Side-chain swaps in a minibinder against a fungal deaminase-domain protein

The target was a CMP/dCMP-type deaminase domain-containing protein from Teratosphaeriaceae.

Target sequence: MATLNVFPKRPPHPTAAQSETAIEACLVIQRRGVENGKQPFAAVLVASDNETILLSHSNIDHVNHAESCLARLAARHYSQAFLWQCTLYTTWEPCAMCTATCYWANIGRIMYAASEEQLMQLTDRGNEENMTLALPCRKVIECGQKDVEILGPLTGLDQKVIRESAEYWRKQT

Starting binder, 66 residues, the first reference: VKIFILDENMSDEEILAALKAFYKYKAEHGQSPPNVSDMSDEELLELIKSMGFKSIKDFFRYEFFQ

Structure prediction before any mutation:
Amino acid sequence: MATLNVFPKRPPHPTAAQSETAIEACLVIQRRGVENGKQPFAAVLVASDNETILLSHSNIDHVNHAESCLARLAARHYSQAFLWQCTLYTTWEPCAMCTATCYWANIGRIMYAASEEQLMQLTDRGNEENMTLALPCRKVIECGQKDVEILGPLTGLDQKVIRESAEYWRKQT
Amino acid sequence: VKIFILDENMSDEEILAALKAFYKYKAEHGQSPPNVSDMSDEELLELIKSMGFKSIKDFFRYEFFQ
């Protein structure tokens, strides 16, 4: 009987081109979400080849964030071992709730384009649509036993994400 | 490069093709549920109805868009 291993070796880090493709896909999903009245957040799940986009999700509401919805969806469709070799890409640094959801789903790598600090600067402090929770995603992972890998902010792509989101948040100032 | 960027406003024909491709990928990688890629469009629609969904769009949103 084979022993279940839920932490198989993860793929190499993606190339810059692979990361760009994934973040651009997030921006497509984000734009569709905004057209449907959602906040400008989106995430995609990429397979171990660093190329195949398996699932995507936009933000639903103030609780059902793109990353946590995607992580729950991923857990419905893929085994823990499979997900450990996958990468969740997101436009913005995931909050503590979303990071923990990815942790429990067993998604082995999280990559974000722009940081929570950059979002806070873009939305100004006290923006009622984005009252940020200042607990870094890396701190959440450090408290757990799984070696979830976090990469980001992604230099260059962060500015693209900021520019694309600025129109939405501008109406809040 | 295979990309499953799904749009919840896709046509029924596009949804059926996407479902077949998605579940074919899962079957090829040892994931559940079973591969439905060999089903005709009619057979797949009947399966979805037997699962209690009123439309292909309702099933599609359930599977991919929460």

All structures and outcomes described here were computed, and none was measured in an experiment.

1. The first mutant combined L6→F and E63→R. Binder L6 had grazed target S56, while E63, in the third helix, had formed a salt bridge with target R76 and hydrogen bonds with H77. The binder bearing these swaps was predicted to stick about as well as the reference, which was retained. R63 put like charge beside R76 but still bonded to H77, and F64 gained contact with that histidine, suggesting that the salt bridge was dispensable here.

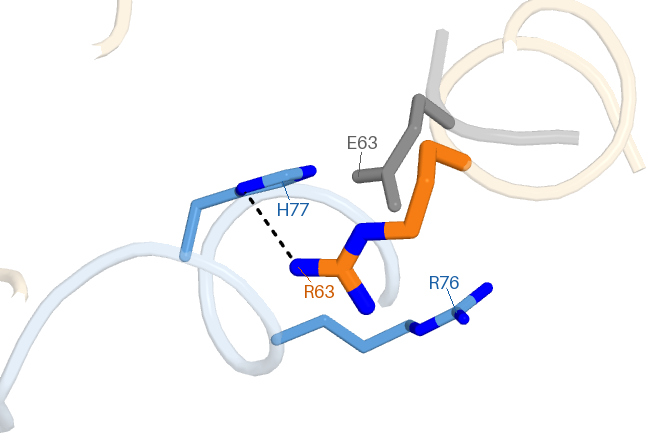
E63→R beside target R76 and H77, with the old side chain gray, the new one orange and target residues blue. Here and below, any dashes link polar atoms that lie close in one sampled model; the text follows the consensus of the predictions, so the two can differ.

2. I5→V and H29→V replaced a loop residue that had brushed target A25, I29, R32 and I53, and a first-helix residue that had rested on target F82. When they were introduced, the modelled complex was essentially no different, and neither was kept. Binder V5 met target I29 and binder V29 still met F82, so a small nonpolar group apparently sufficed at both sites.

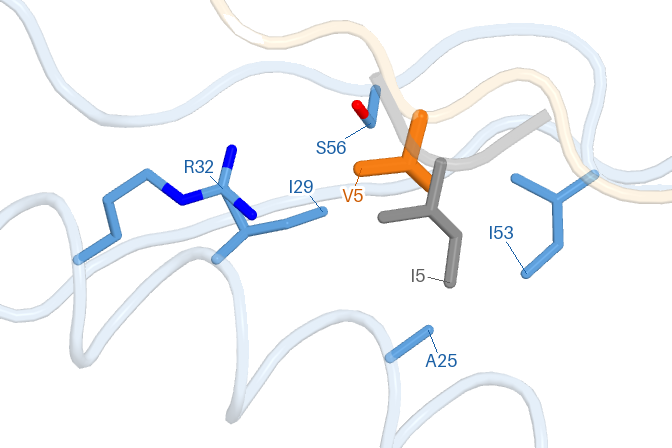
I5→V among target A25, I29, R32, I53 and S56.

3. K2→A and I3→M altered the N-terminal loop, where K2 had made a backbone-to-backbone hydrogen bond with target I53 and I3 had leaned on the same residue. Judged against the reference, this mutant's predicted hold was neither firmer nor looser, and it was set aside. The bond disappeared, M3 shifted to target T52, and V1 left target E51. The loop seemed able to rearrange at little cost.

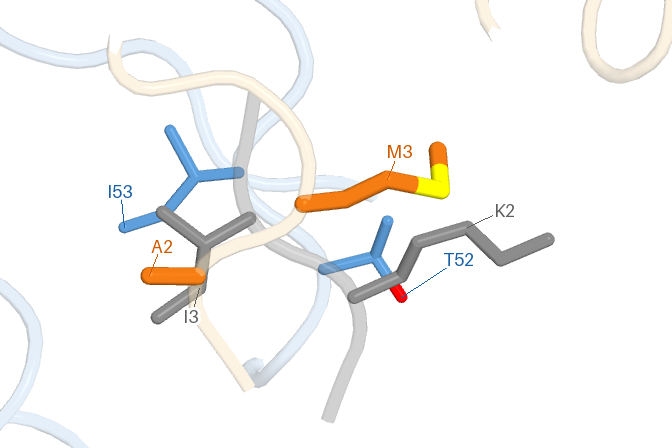
K2→A and I3→M near target T52 and I53, with the old binder laid onto the new pose.

4. Q31→Y was paired with F64→W. Q31, in the loop after the first helix, had lain against target Y78 and F82 and bonded to the backbone of S79; F64 had covered target L55. The mutant was predicted to stick far worse than the reference and was dropped. No reliable pose emerged. Either larger ring might have crowded the interface, and tyrosine also removed the glutamine amide.

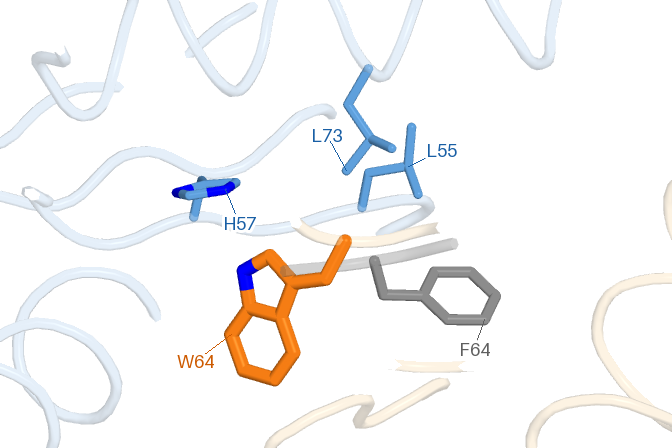
F64→W near target L55, H57 and L73, with the mutant laid onto the earlier design's pose.

5. I3→P and E63→P changed the residues that had engaged target I53 and target R76 and H77, respectively. With these swaps, the computed complex was weaker, and the reference stood. The binder could not be placed with confidence. Proline lacks a backbone NH and restricts the chain, which could have disturbed the loop, the third helix or both.

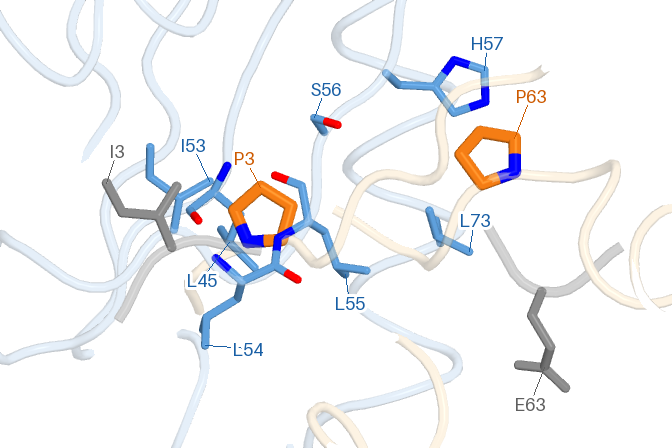
E63→P and I3→P with target I53, L54, L55, S56, H57 and L73, the mutant laid onto the earlier design's pose.

6. K26→H came with Y62→Q. From the first helix, K26 had bonded to target H77 and stretched along H77 and Y78, whereas Y62 had only skimmed target R76. The mutant's predicted hold was looser than the reference's, and it was discarded. Its pose was uncertain. Histidine may have lacked the reach and charge of lysine, although losing Y62 could also have mattered.

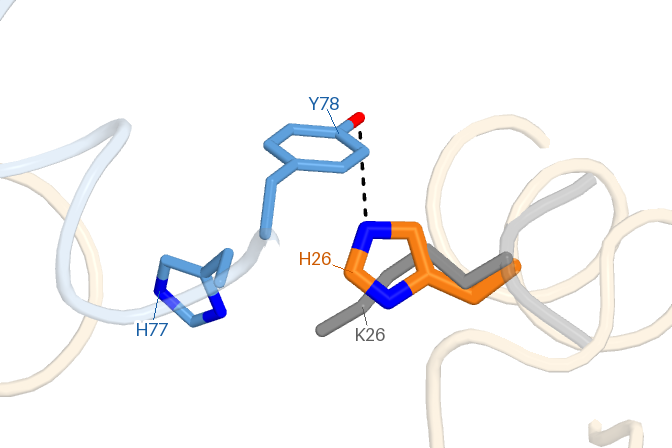
K26→H beside target H77 and Y78.

7. N9→K accompanied F64→W, at positions that had brushed target N36 and covered target L55. This binder was predicted to stick about as well as the reference and did not replace it. Both contacts persisted, while E63 lost a hydrogen bond to target H77. Tryptophan could evidently fit at 64, pointing to Q31→Y as the likelier liability in the fourth mutant.

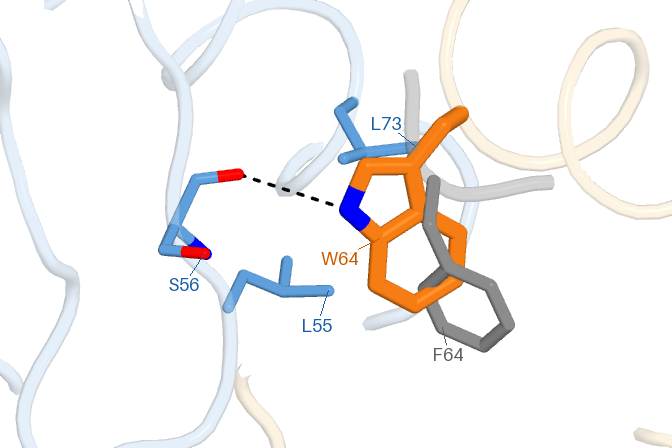
F64→W near target L55, S56 and L73.

8. D7→N and Q31→R replaced the loop aspartate salt-bridged to target R32 and the glutamine that had met target Y78, S79 and F82. Once they were introduced, the modelled complex was weaker, so neither was adopted. No dependable pose was found. Asparagine could not supply a salt bridge, and arginine may have fitted the glutamine site poorly; their effects could not be separated.

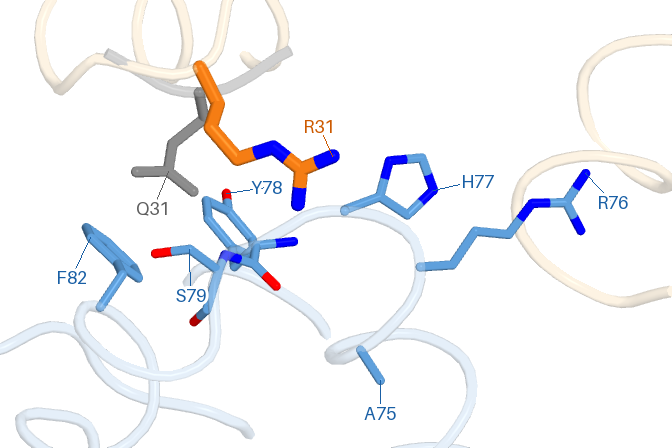
Q31→R among target A75, R76, H77, Y78, S79 and F82.

9. V1→M and I5→F enlarged two loop residues, of which V1 had touched target E51 and I5 had lain loosely near target A25, I29, R32 and I53. The predicted hold was about as firm as that of the reference, which remained. M1 made a backbone hydrogen bond to target T52, and F5 settled against target A25 and I29. Position 5 thus seemed indifferent to the size of these nonpolar side chains.

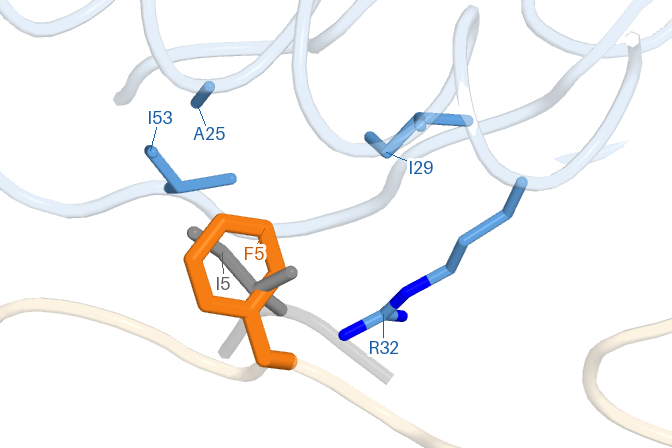
I5→F among target A25, I29, R32 and I53.

10. I3→V was combined with F22→Y. I3 had contacted target I53, and F22, in the first helix, had nestled against target L55, H77 and Y78. The binder bearing both was predicted to stick better and became the reference. V3 kept its partner, while Y22 preserved the ring contacts and added hydrogen bonds to H77 and Y78. Smaller gains and losses occurred elsewhere. The hydroxyl plausibly helped by pairing with the polar groups of these target rings, though it was not tested alone.

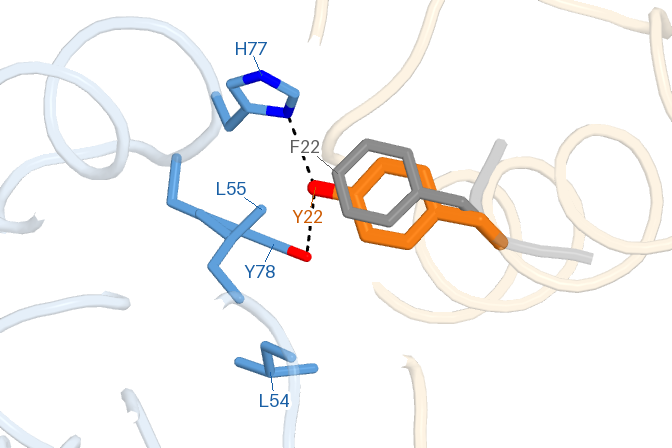
F22→Y beside target L54, L55, H77 and Y78.

11. K26→D and F64→M came next. K26 had bonded to the backbone of target H77 and lain along Y78; F64 had touched target L55 and H77. With these swaps, the computed complex was far weaker, and both were rejected. The binding position became uncertain. A short carboxylate could not donate a hydrogen bond to a backbone carbonyl as lysine could, and methionine surrendered a flat aromatic face, so either might have contributed.

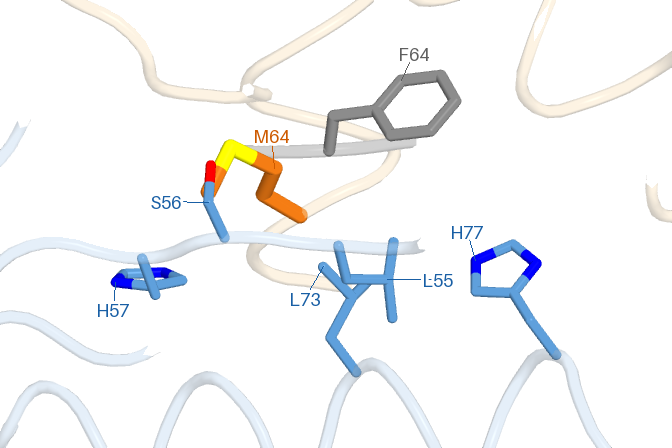
F64→M near target L55, S56, H57, L73 and H77.

12. Y22→I was joined by E63→R. Y22 had engaged target L55, H77 and Y78, and E63 target R76 and H77. Against the reference, the predicted hold was looser, and the mutant was abandoned. I22 made no lasting contact, R63 kept H77 but lacked the salt bridge, and binder Y25, K26 and Y62 each lost an interaction. Since E63→R had been tolerated in the first mutant, removal of the ring at 22 was the likelier cause.

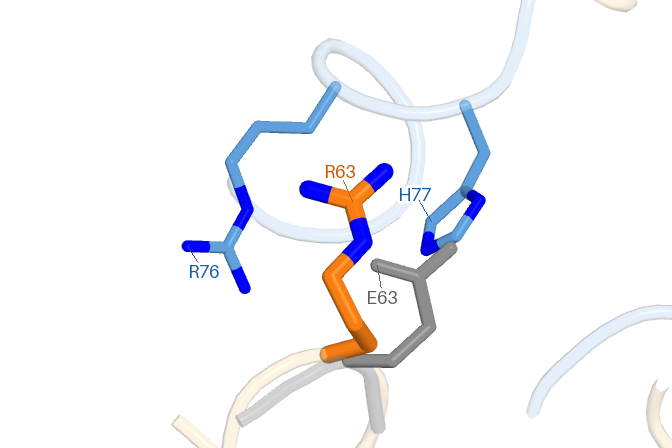
E63→R beside target R76 and H77.

13. F4→L and Y25→F altered two aromatics that had both touched target T52 and L54. F4 had also paired its backbone with target I53, and Y25 had reached target F82. This binder was predicted to stick worse, leaving the reference unchanged. It had no trustworthy pose. Although both swaps were conservative, the lost ring or the lost hydroxyl may have been needed for a close fit.

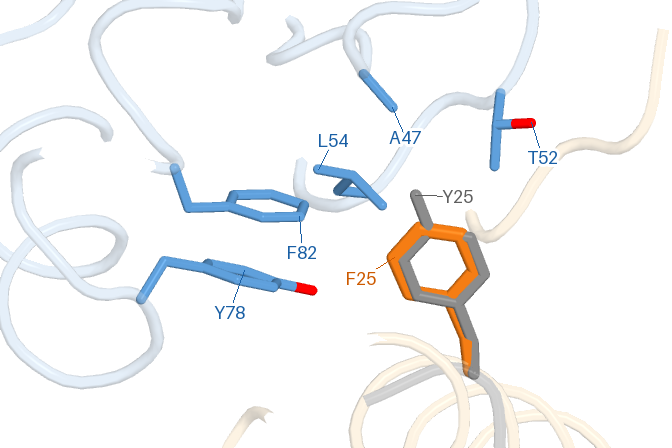
Y25→F among target A47, T52, L54, Y78 and F82.

14. K2→D and F4→R affected two residues backbone-bonded to target I53; both had also touched target T52, and F4 had met L54. When the swaps were introduced, the modelled complex was weaker, and they were not kept. D2 lost steady contact, R4 merely leaned on I53, and V3 left it. The new charges probably upset the loop's pairing with the target strand and uncovered nonpolar L54.

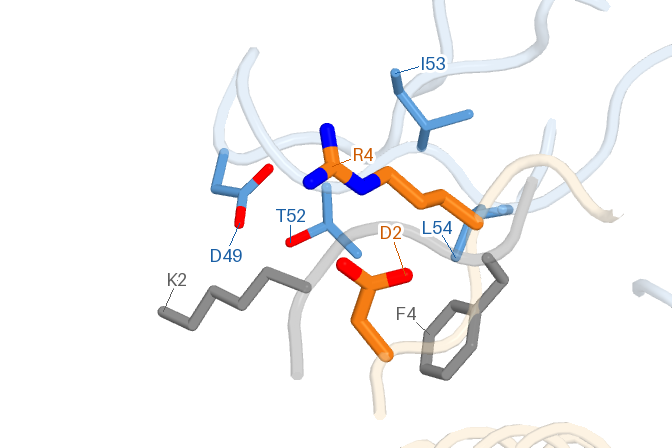
F4→R and K2→D near target D49, T52, I53 and L54.

15. V3→D and Q31→I replaced a valine against target I53 and a glutamine that had touched target Y78 and F82 and bonded to S79. The mutant's predicted hold was looser, so the reference stayed. D3 gained a bond to the I53 backbone, I31 kept the aromatic contacts without bonding to S79, and E63 lost its salt bridge to target R76. Placing charge against isoleucine and forfeiting those polar interactions were both plausible costs.

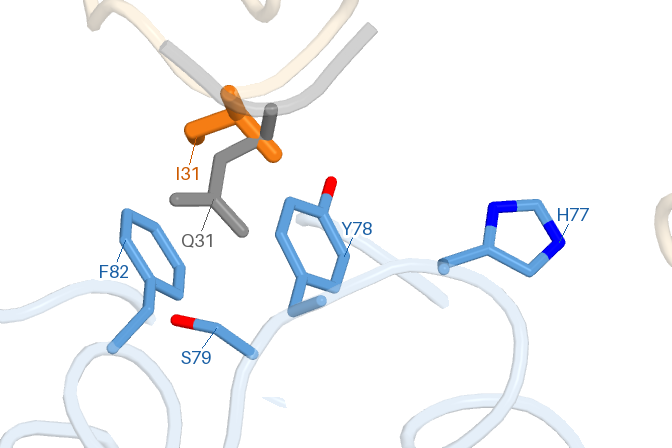
Q31→I beside target H77, Y78, S79 and F82.

16. V3→M was paired with K26→R. V3 had rested on target I53, while K26 had bonded to the backbone of target H77 and contacted Y78. The binder bearing these swaps was predicted to stick far better and became the reference. Both new residues kept the same partners. V1 gained target T21 and I53, and a few other contacts shifted, hardly explaining so large a change. Arginine's broad guanidinium may have suited the carbonyl and neighbouring ring, but methionine could have shared the credit.

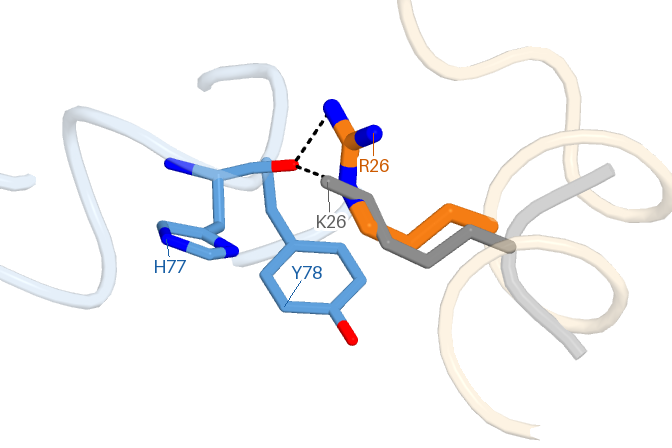
K26→R beside target H77 and Y78.

17. V1→G and Y23→T shortened the terminal residue, which had touched target T21, E51 and I53, and a first-helix residue that had grazed target H77. With both in place, the computed complex was tighter, and this mutant became the reference. G1 only brushed E51, and T23 had no persistent partner. The contacts did not explain the gain, but suggested that neither old side chain was essential.

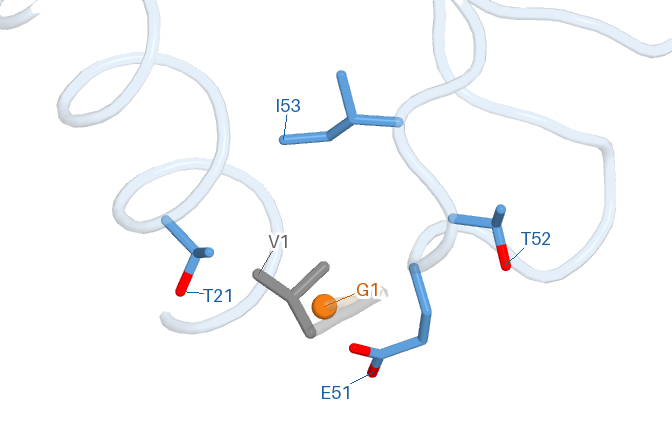
V1→G near target T21, E51, T52 and I53.

18. Q31→E came with F65→L. Q31 had lain against target Y78 and F82 and bonded to the S79 backbone; F65, near the C-terminus, had skimmed target H57 and I60. Judged against the reference, the predicted hold was far looser, and the mutant was dropped. Both new residues kept those contacts, E31 added a bond to S79, I5 gained target I29 and I53, and L6 lost a backbone bond to target R32. These changes left the decline unexplained, though partly burying a carboxylate beside aromatic rings may have been costly.

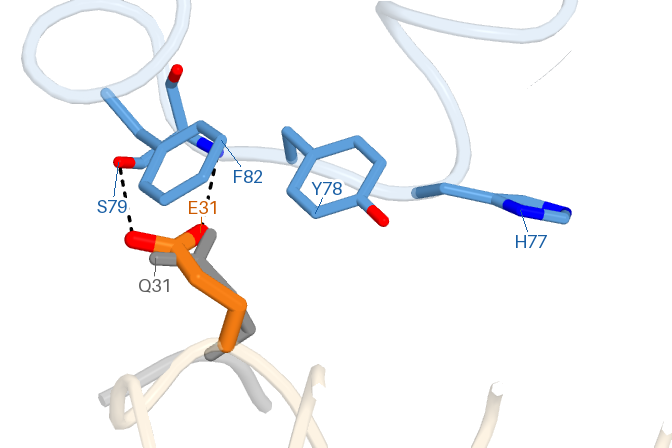
Q31→E beside target H77, Y78, S79 and F82.

19. Q31→W and F64→Y changed the residues that had met target Y78, S79 and F82 and target L55 and H77, respectively. This binder was predicted to stick far worse than the reference and was not retained. No convincing pose was obtained. Tryptophan at 31 was the stronger suspect, since every mutant altering that glutamine had fared worse, although a hydroxyl beside L55 might also have been unfavorable.

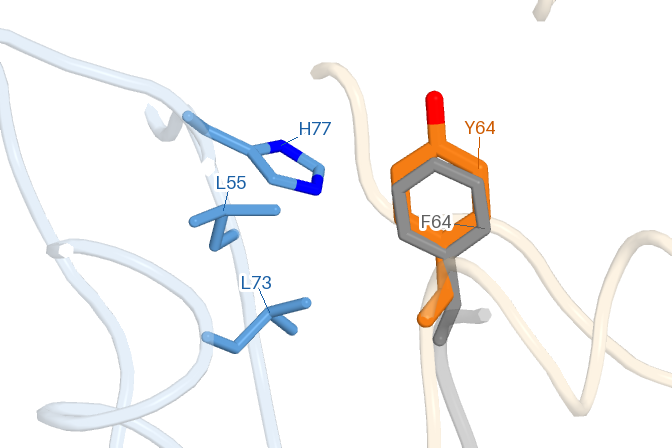
F64→Y near target L55, L73 and H77.

The best design was the seventeenth mutant, which differed from the start by V1→G, I3→M, F22→Y, Y23→T and K26→R. Its interface was modelled confidently, and its predicted binding was far better than that of the starting binder.

Final sequence: GKMFILDENMSDEEILAALKAYTKYRAEHGQSPPNVSDMSDEELLELIKSMGFKSIKDFFRYEFFQ

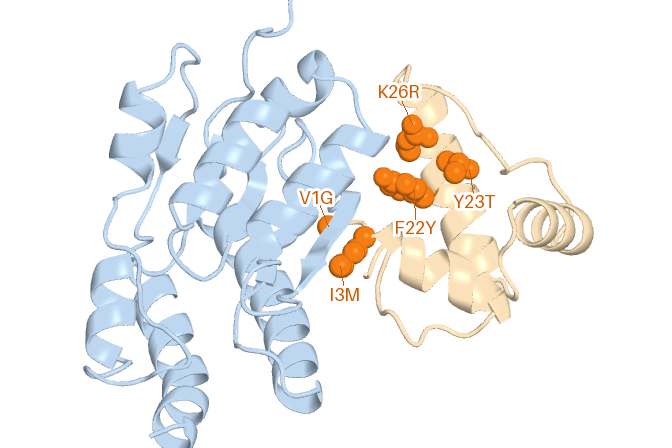
The whole final complex, with the target pale blue, the binder pale orange and side chains differing from the start as orange spheres.

Because swaps always came in pairs, individual preferences remained inferences. Around target H77 and Y78, the predictions favored tyrosine at binder position 22, offering both a ring and a hydroxyl, and a long, positive hydrogen-bond donor at 26, preferably arginine. They favored neutral glutamine at 31, spanning target Y78, S79 and F82, with Y25 against target L54 and F82 and an aromatic residue at 64 over target L55. Along target T52 to L54, they favored a loop capable of backbone pairing, with methionine or another aliphatic residue at 3 and phenylalanine at 4. Binder D7 and E63 complemented target R32 and R76, although the second salt bridge appeared optional, and positions 1, 5, 23 and 29 tolerated change. The predictions argued against proline at 3 or 63, charge at 3 or 4, histidine or aspartate at 26, loss of the ring at 22, and every tested replacement of Q31.